Nanobody substitutions against a Stygiolobus protein

The target is a DUF2226 domain-containing protein from Stygiolobus.

Target sequence: MVELKNDERIFRFVMKFIELREKLGDNLIKVTLEENKNEIVVYVRDKVDFTIDSVKFKSIKEELKEKLTQINGVRKVIFEENKVKVFVDKIYPELFETVSVTVYEIGKEFGEEIEWEIEEIT

Starting nanobody binder, numbered sequentially along its chain: EVQLVESGGGLVQTGDSLRLSCAASGSTGRFKEMAWFRQAPGKQRELVARVKSDGGTSYADFAKVRFTISRDTAKQTVYLQMSSLRPEDTAVYYCAVVHGYRLYWGQGTQVTVSS

A model of the two together, with the target as the first chain:
Amino acid sequence: MVELKNDERIFRFVMKFIELREKLGDNLIKVTLEENKNEIVVYVRDKVDFTIDSVKFKSIKEELKEKLTQINGVRKVIFEENKVKVFVDKIYPELFETVSVTVYEIGKEFGEEIEWEIEEIT
Amino acid sequence: EVQLVESGGGLVQTGDSLRLSCAASGSTGRFKEMAWFRQAPGKQRELVARVKSDGGTSYADFAKVRFTISRDTAKQTVYLQMSSLRPEDTAVYYCAVVHGYRLYWGQGTQVTVSS
Repeated sequence: MVELKNDERIFRFVMKFIELREKLGDNLIKVTLEENKNEIVVYVRDKVDFTIDSVKFKSIKEELKEKLTQINGVRKVIFEENKVKVFVDKIYPELFETVSVTVYEIGKEFGEEIEWEIEEIT
Repeated sequence: EVQLVESGGGLVQTGDSLRLSCAASGSTGRFKEMAWFRQAPGKQRELVARVKSDGGTSYADFAKVRFTISRDTAKQTVYLQMSSLRPEDTAVYYCAVVHGYRLYWGQGTQVTVSS
């Protein structure tokens, strides 16, 4: 049966989590196993400059920047200490809602409530 | 469910003042942001003014001098004081609130400014 192998994999995952928590500190948000169990996904605030075999990093700030800048009308995304500021050409309903939903969906993926503001570029 | 009820619209003359009110209900939490938008015939709905949970305000350029947004947090009510009204201010004015991840809208109140 696979139960002994599952316990060994769980133990190795816990040990990896402890190492990652020590290495990343406050940058670490969570760690998950992919469905195929070939890959560990490490969720962080800021992107990292290193790689680890069989580990994929996802950065909440990089995801926010990538997804928000793809929205038509968004010109700039700035990260402040505890919020993301989204600068747009003009605030109108459809843009406001698209930004809001985008931030919510990323927050849901990372397990984080994201503070955000929208501002018109002047 | 969040419900918004606007009031205070009507027919006025150029130079008059109006005060719009919007009462928000249906939520136990604080609204992150409350705002007024307007839509003139044939145009897109545009932001007039907004007030954030920290009390900060911002205004569209056309509103900065003549309009004042305020909120009564205890009543969950937002106001728009409009002064020196002009015919180009004729529009349906919509209240909007941000709660959670959603933007909620009232049904609007008509403001008509005659010359």

All structures and outcomes here come from computed predictions of the interface, not from measurements of binding.

Problem: The starting design is the current lead. What does changing its CDR3 residue Tyr101 to Gln do?

Solution: The variant scores below the lead. An aromatic ring gives way to a polar amide, but neither design is placed reliably on the target, so contacts cannot explain the result.

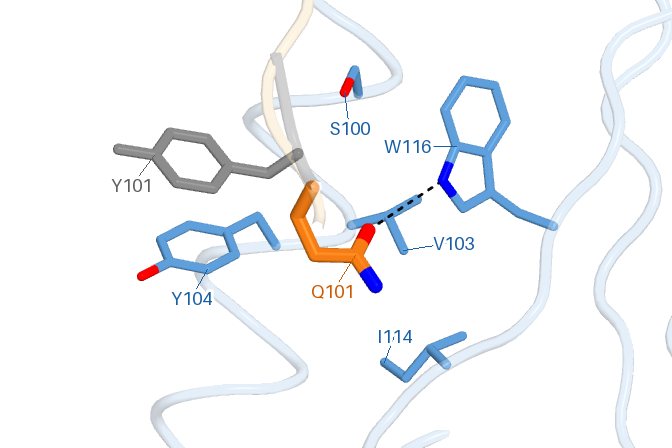
Binder Tyr101 to Gln near target Ser100, Tyr104 and Trp116, with the old side chain gray, the new one orange and target residues blue. The close-ups each come from a single predicted structure, whose polar contacts are dashed; the description keeps to bonds found in a majority of the models.

Problem: What about binder Tyr101 to Arg?

Solution: This is a predicted loss. With a positive charge here, the binding position remains uncertain.

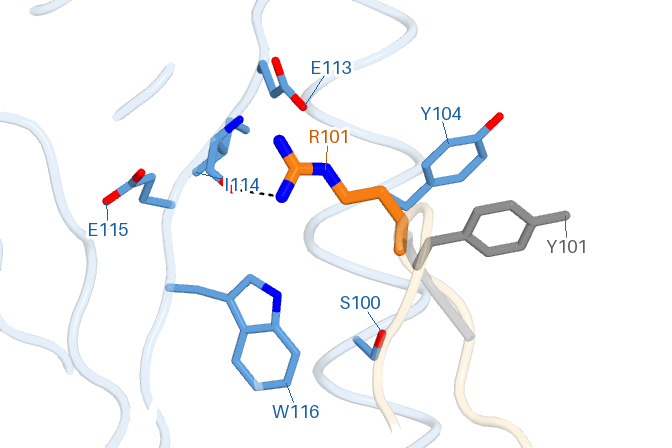
Binder Tyr101 to Arg near target Tyr104, Glu113 and Trp116.

Problem: How does Arg102 to Lys, also in the binder's CDR3, fare?

Solution: It scores about level with the lead and is not kept. The charge is preserved, and there is still no dependable model of the complex.

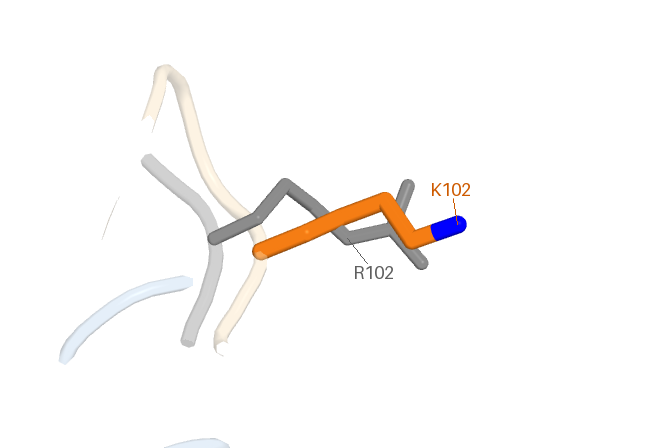
Binder Arg102 to Lys, with no target residue close enough to show.

Problem: What follows from Leu103 to Asn in the same loop?

Solution: The substitution is expected to hurt. It removes hydrophobic surface, though without a reliable placement no particular contact can be blamed.

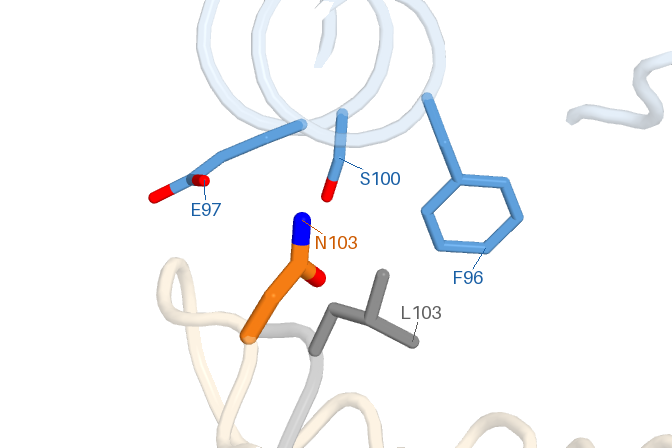
Binder Leu103 to Asn near target Phe96, Glu97 and Ser100.

Problem: What happens with Val98 to Leu in the binder's CDR3?

Solution: The modelled interface improves greatly, and this variant becomes the current lead. The binder now takes a definite position, with Leu98 against target Phe96 and Trp116. Leucine reaches farther than valine, which probably lets it fill the space beside these aromatic rings.

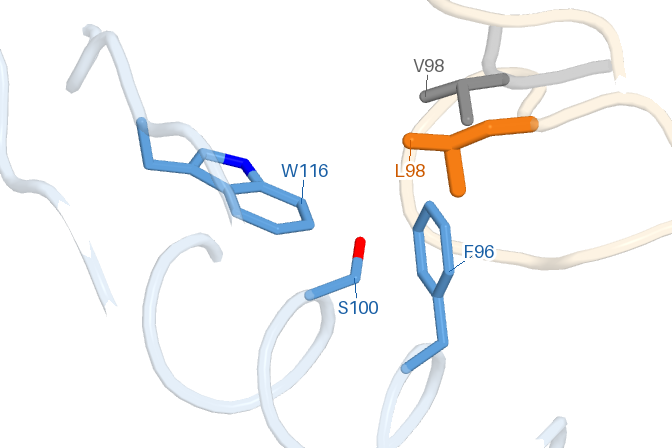
Binder Val98 to Leu near target Phe96, Ser100 and Trp116.

Problem: With Leu98 in place, what does Lys32 to His in CDR1 do?

Solution: The modelled interface deteriorates. Lysine only grazes target Trp116, and histidine makes no lasting contact. Binder Gln44 gains a hydrogen bond to target Tyr92, but Leu98 loses target Phe96, which may matter more.

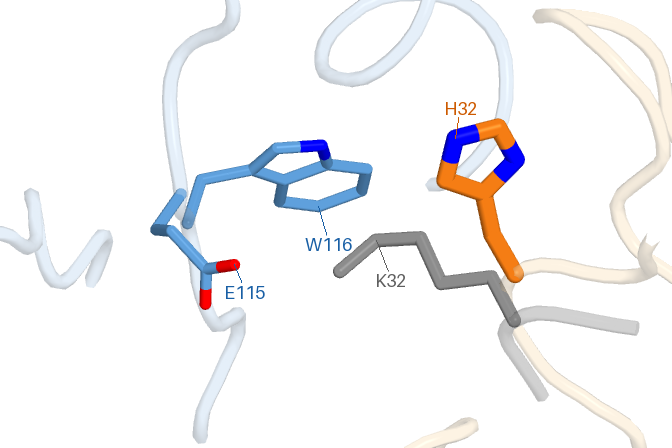
Binder Lys32 to His near target Glu115 and Trp116.

Problem: How does binder Lys32 to Tyr compare with the lead?

Solution: It scores far below. Tyrosine makes no stable contact with the target, though losing lysine's light touch on Trp116 hardly explains so large a drop.

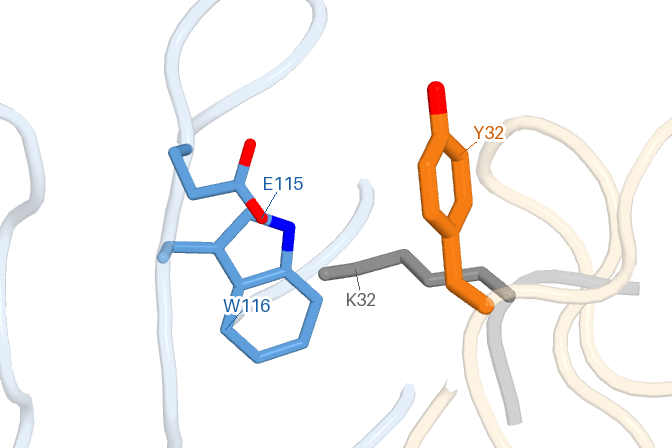
Binder Lys32 to Tyr near target Glu115 and Trp116.

Problem: What does binder Tyr101 to Arg do now that Leu98 is present?

Solution: The predicted loss is large. Both residues make a backbone hydrogen bond to target Ser100 and rest against target Val101 and Tyr104. The contacts do not distinguish them, but a flexible, charged chain may suit this largely nonpolar helix surface poorly.

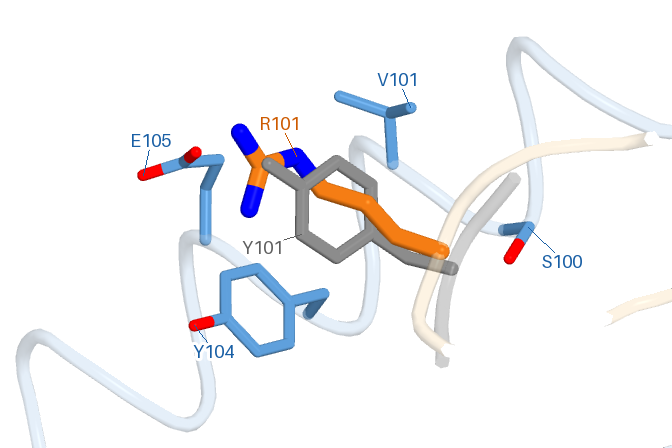
Binder Tyr101 to Arg near target Ser100, Val101, Tyr104 and Glu105.

Problem: What is the effect of binder Lys32 to Gln?

Solution: The variant is expected to be a weaker binder. Glutamine keeps no regular contact with the target, and Leu98 loses target Trp116, although binder Glu46 now meets target Lys90. All the replacements at 32 remove a full positive charge, which may be useful near target Glu115.

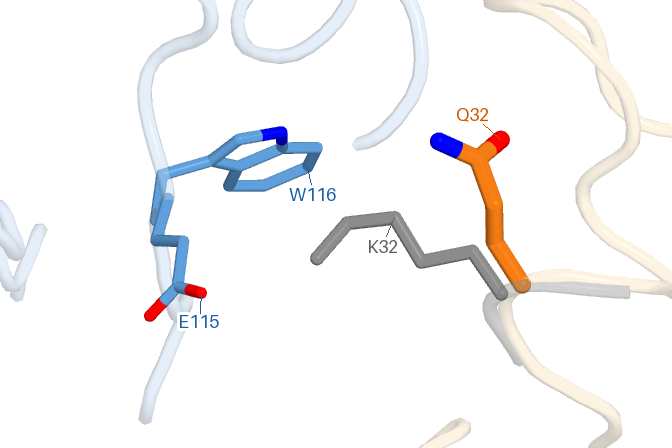
Binder Lys32 to Gln near target Glu115 and Trp116.

Problem: How does binder Tyr101 to Pro fare?

Solution: It brings a predicted gain and joins Leu98 in the current lead. Proline keeps the backbone hydrogen bond to target Ser100 and the packing with target Val101 and Tyr104, while binder Arg102 also reaches that valine. Proline's ring restricts the backbone and may hold CDR3 in a suitable shape.

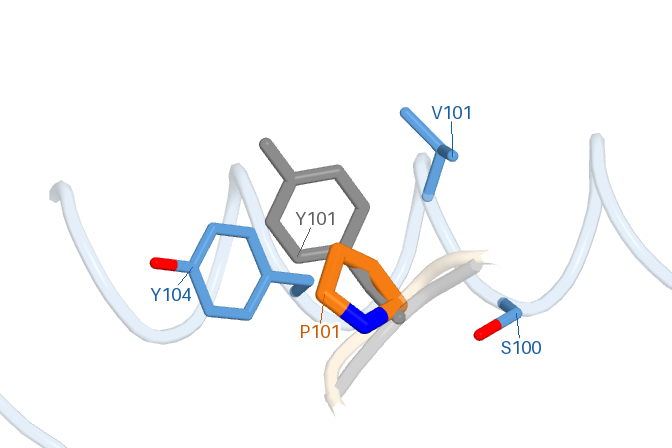
Binder Tyr101 to Pro near target Ser100, Val101 and Tyr104.

Problem: What happens on changing binder Pro101 to Asp?

Solution: The modelled interface deteriorates sharply. Where proline sat against the target helix, the binder no longer has a reliable placement. Aspartate probably costs both loop rigidity and nonpolar packing.

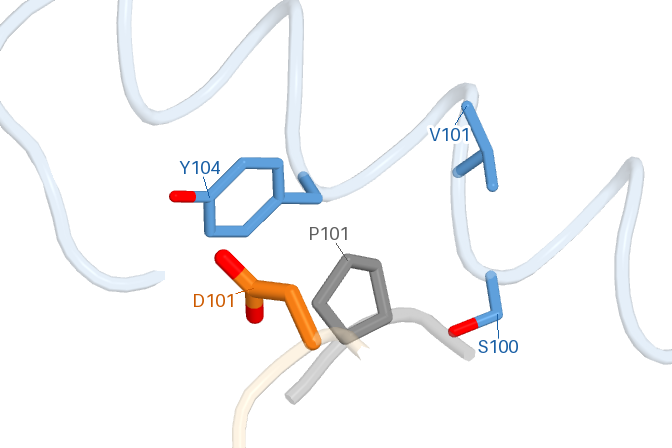
Binder Pro101 to Asp, laid onto the earlier design's pose, near target Ser100, Val101 and Tyr104.

Problem: And binder Pro101 to Thr?

Solution: This scores below the lead. Threonine retains proline's contacts and also packs against target Ser100. However, binder Arg102 stops packing against target Glu97 and Val101, while Leu103 picks up Glu97, suggesting that the loop shifts.

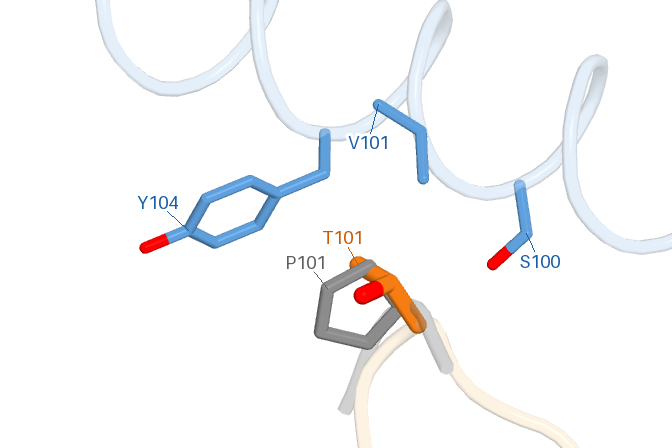
Binder Pro101 to Thr near target Ser100, Val101 and Tyr104.

Problem: What does binder Pro101 to Ile do?

Solution: The variant is expected to be a much weaker binder. Isoleucine keeps proline's contacts, but binder Arg102 and Leu103 change partners as they do with threonine. Leu98 also loses target Trp116, while binder Glu46 gains target Lys90. Hydrophobicity alone is apparently not enough at 101.

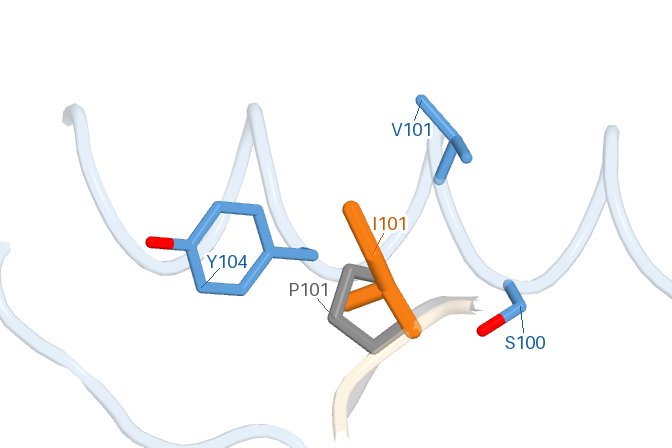
Binder Pro101 to Ile near target Ser100, Val101 and Tyr104.

Problem: How does binder Pro101 to Asn compare?

Solution: It is a large predicted loss. The binding position becomes uncertain, as with aspartate, so negative charge is unlikely to be the whole explanation there. Both side chains are short and polar, and neither constrains the backbone as proline does.

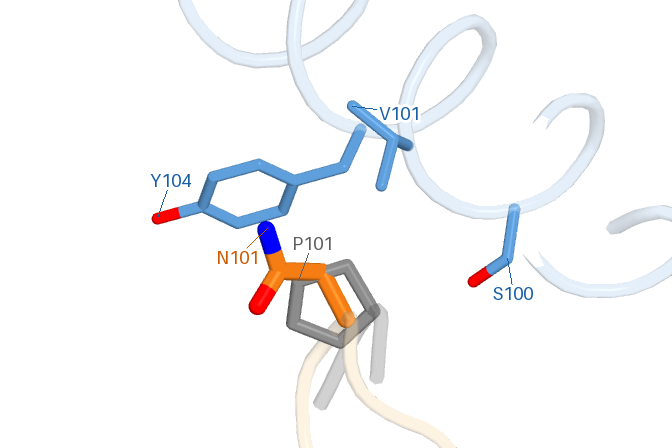
Binder Pro101 to Asn near target Ser100, Val101 and Tyr104.

Problem: What comes of Gly100 to Lys in the binder's CDR3?

Solution: The modelled interface is essentially unchanged, and the lead stays. Glycine just brushes target Ser100, whereas lysine forms a salt bridge with target Glu113. Binder Leu103 loses target Pro93, so the changes may cancel.

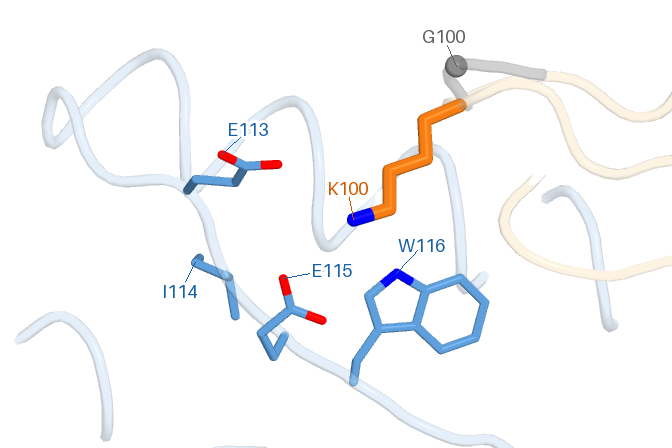
Binder Gly100 to Lys near target Glu113, Glu115 and Trp116.

Problem: What about binder Leu98 to Tyr?

Solution: The substitution is expected to hurt. Tyrosine keeps target Phe96 and Trp116, adds packing with target Ser100, and hydrogen bonds to Ser100 and Trp116. Binder Lys32, Lys52 and Leu103 gain contacts with target Glu115, Glu117 and Glu97, respectively. Yet binder Arg102 loses its salt bridge to Glu97 and its packing on the helix. The larger ring may displace the loop, making leucine the better size.

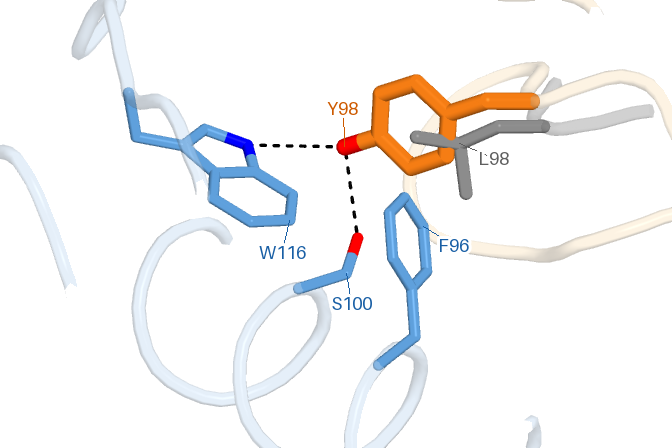
Binder Leu98 to Tyr near target Phe96, Ser100 and Trp116.

Problem: What is the effect of binder Gly100 to Met?

Solution: The modelled interface improves, and Met100 joins the current lead. In place of glycine's faint contact with target Ser100, methionine lies against target Tyr104 and Trp116. Its flexible, nonpolar chain suits aromatic faces, which seems to outweigh binder Arg102 losing target Val101.

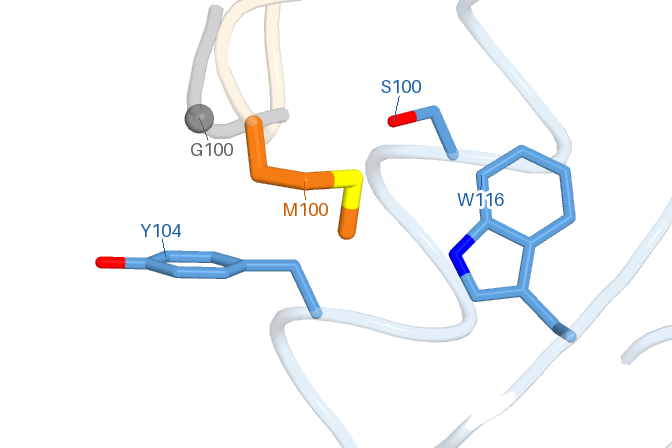
Binder Gly100 to Met near target Ser100, Tyr104 and Trp116.

Problem: How does Arg50 to Thr in the binder's CDR2 fare?

Solution: It scores below the lead. Arginine packs against target Ile118 and hydrogen bonds to its backbone, while threonine, probably too short to do so, only skims target Phe96. Binder Lys32 trades its hydrogen bond and packing with target Trp116 for a salt bridge to Glu115, and binder Glu33 loses Phe96. New contacts from binder Glu46 and Leu47 to target Lys90 and Ile91 do not compensate.

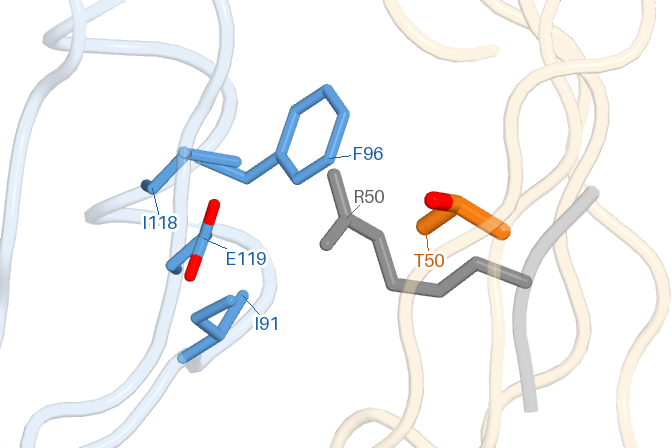
Binder Arg50 to Thr near target Ile91, Phe96 and Ile118.

The best design overall combines Val98 to Leu, Gly100 to Met and Tyr101 to Pro. It scores far above the start, and its interface is predicted with confidence.

Final sequence: EVQLVESGGGLVQTGDSLRLSCAASGSTGRFKEMAWFRQAPGKQRELVARVKSDGGTSYADFAKVRFTISRDTAKQTVYLQMSSLRPEDTAVYYCAVLHMPRLYWGQGTQVTVSS

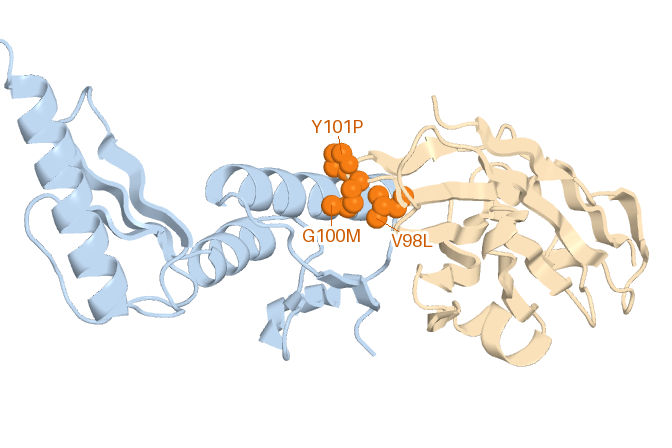
The final complex, with the target pale blue, the binder pale orange and side chains that differ from the start as orange spheres.

Against this target, the predictions favor nonpolar CDR3 side chains on the aromatic patch where helix meets strand: binder Leu98 against target Phe96 and Trp116, Met100 against target Tyr104 and Trp116, and a rigid Pro101 on the helix. Beside them, binder Arg102 forms a salt bridge with target Glu97, and Leu103 covers target Pro93 and Phe96.

Along the target strand, they favor long, positive side chains. Binder Lys32 and Arg50 hydrogen bond to the backbones of target Trp116 and Ile118, and binder Lys52 pairs with target Glu117. Binder framework residues 37, 44 to 47 and 105, untested here, meet the target from Lys90 to Pro93.

The predictions argue against valine or tyrosine at binder position 98, polar, charged or branched replacements at 101, asparagine at 103, and giving up Lys32 or Arg50. An added salt bridge or hydrogen bond is no assurance of a predicted gain when neighboring contacts are lost.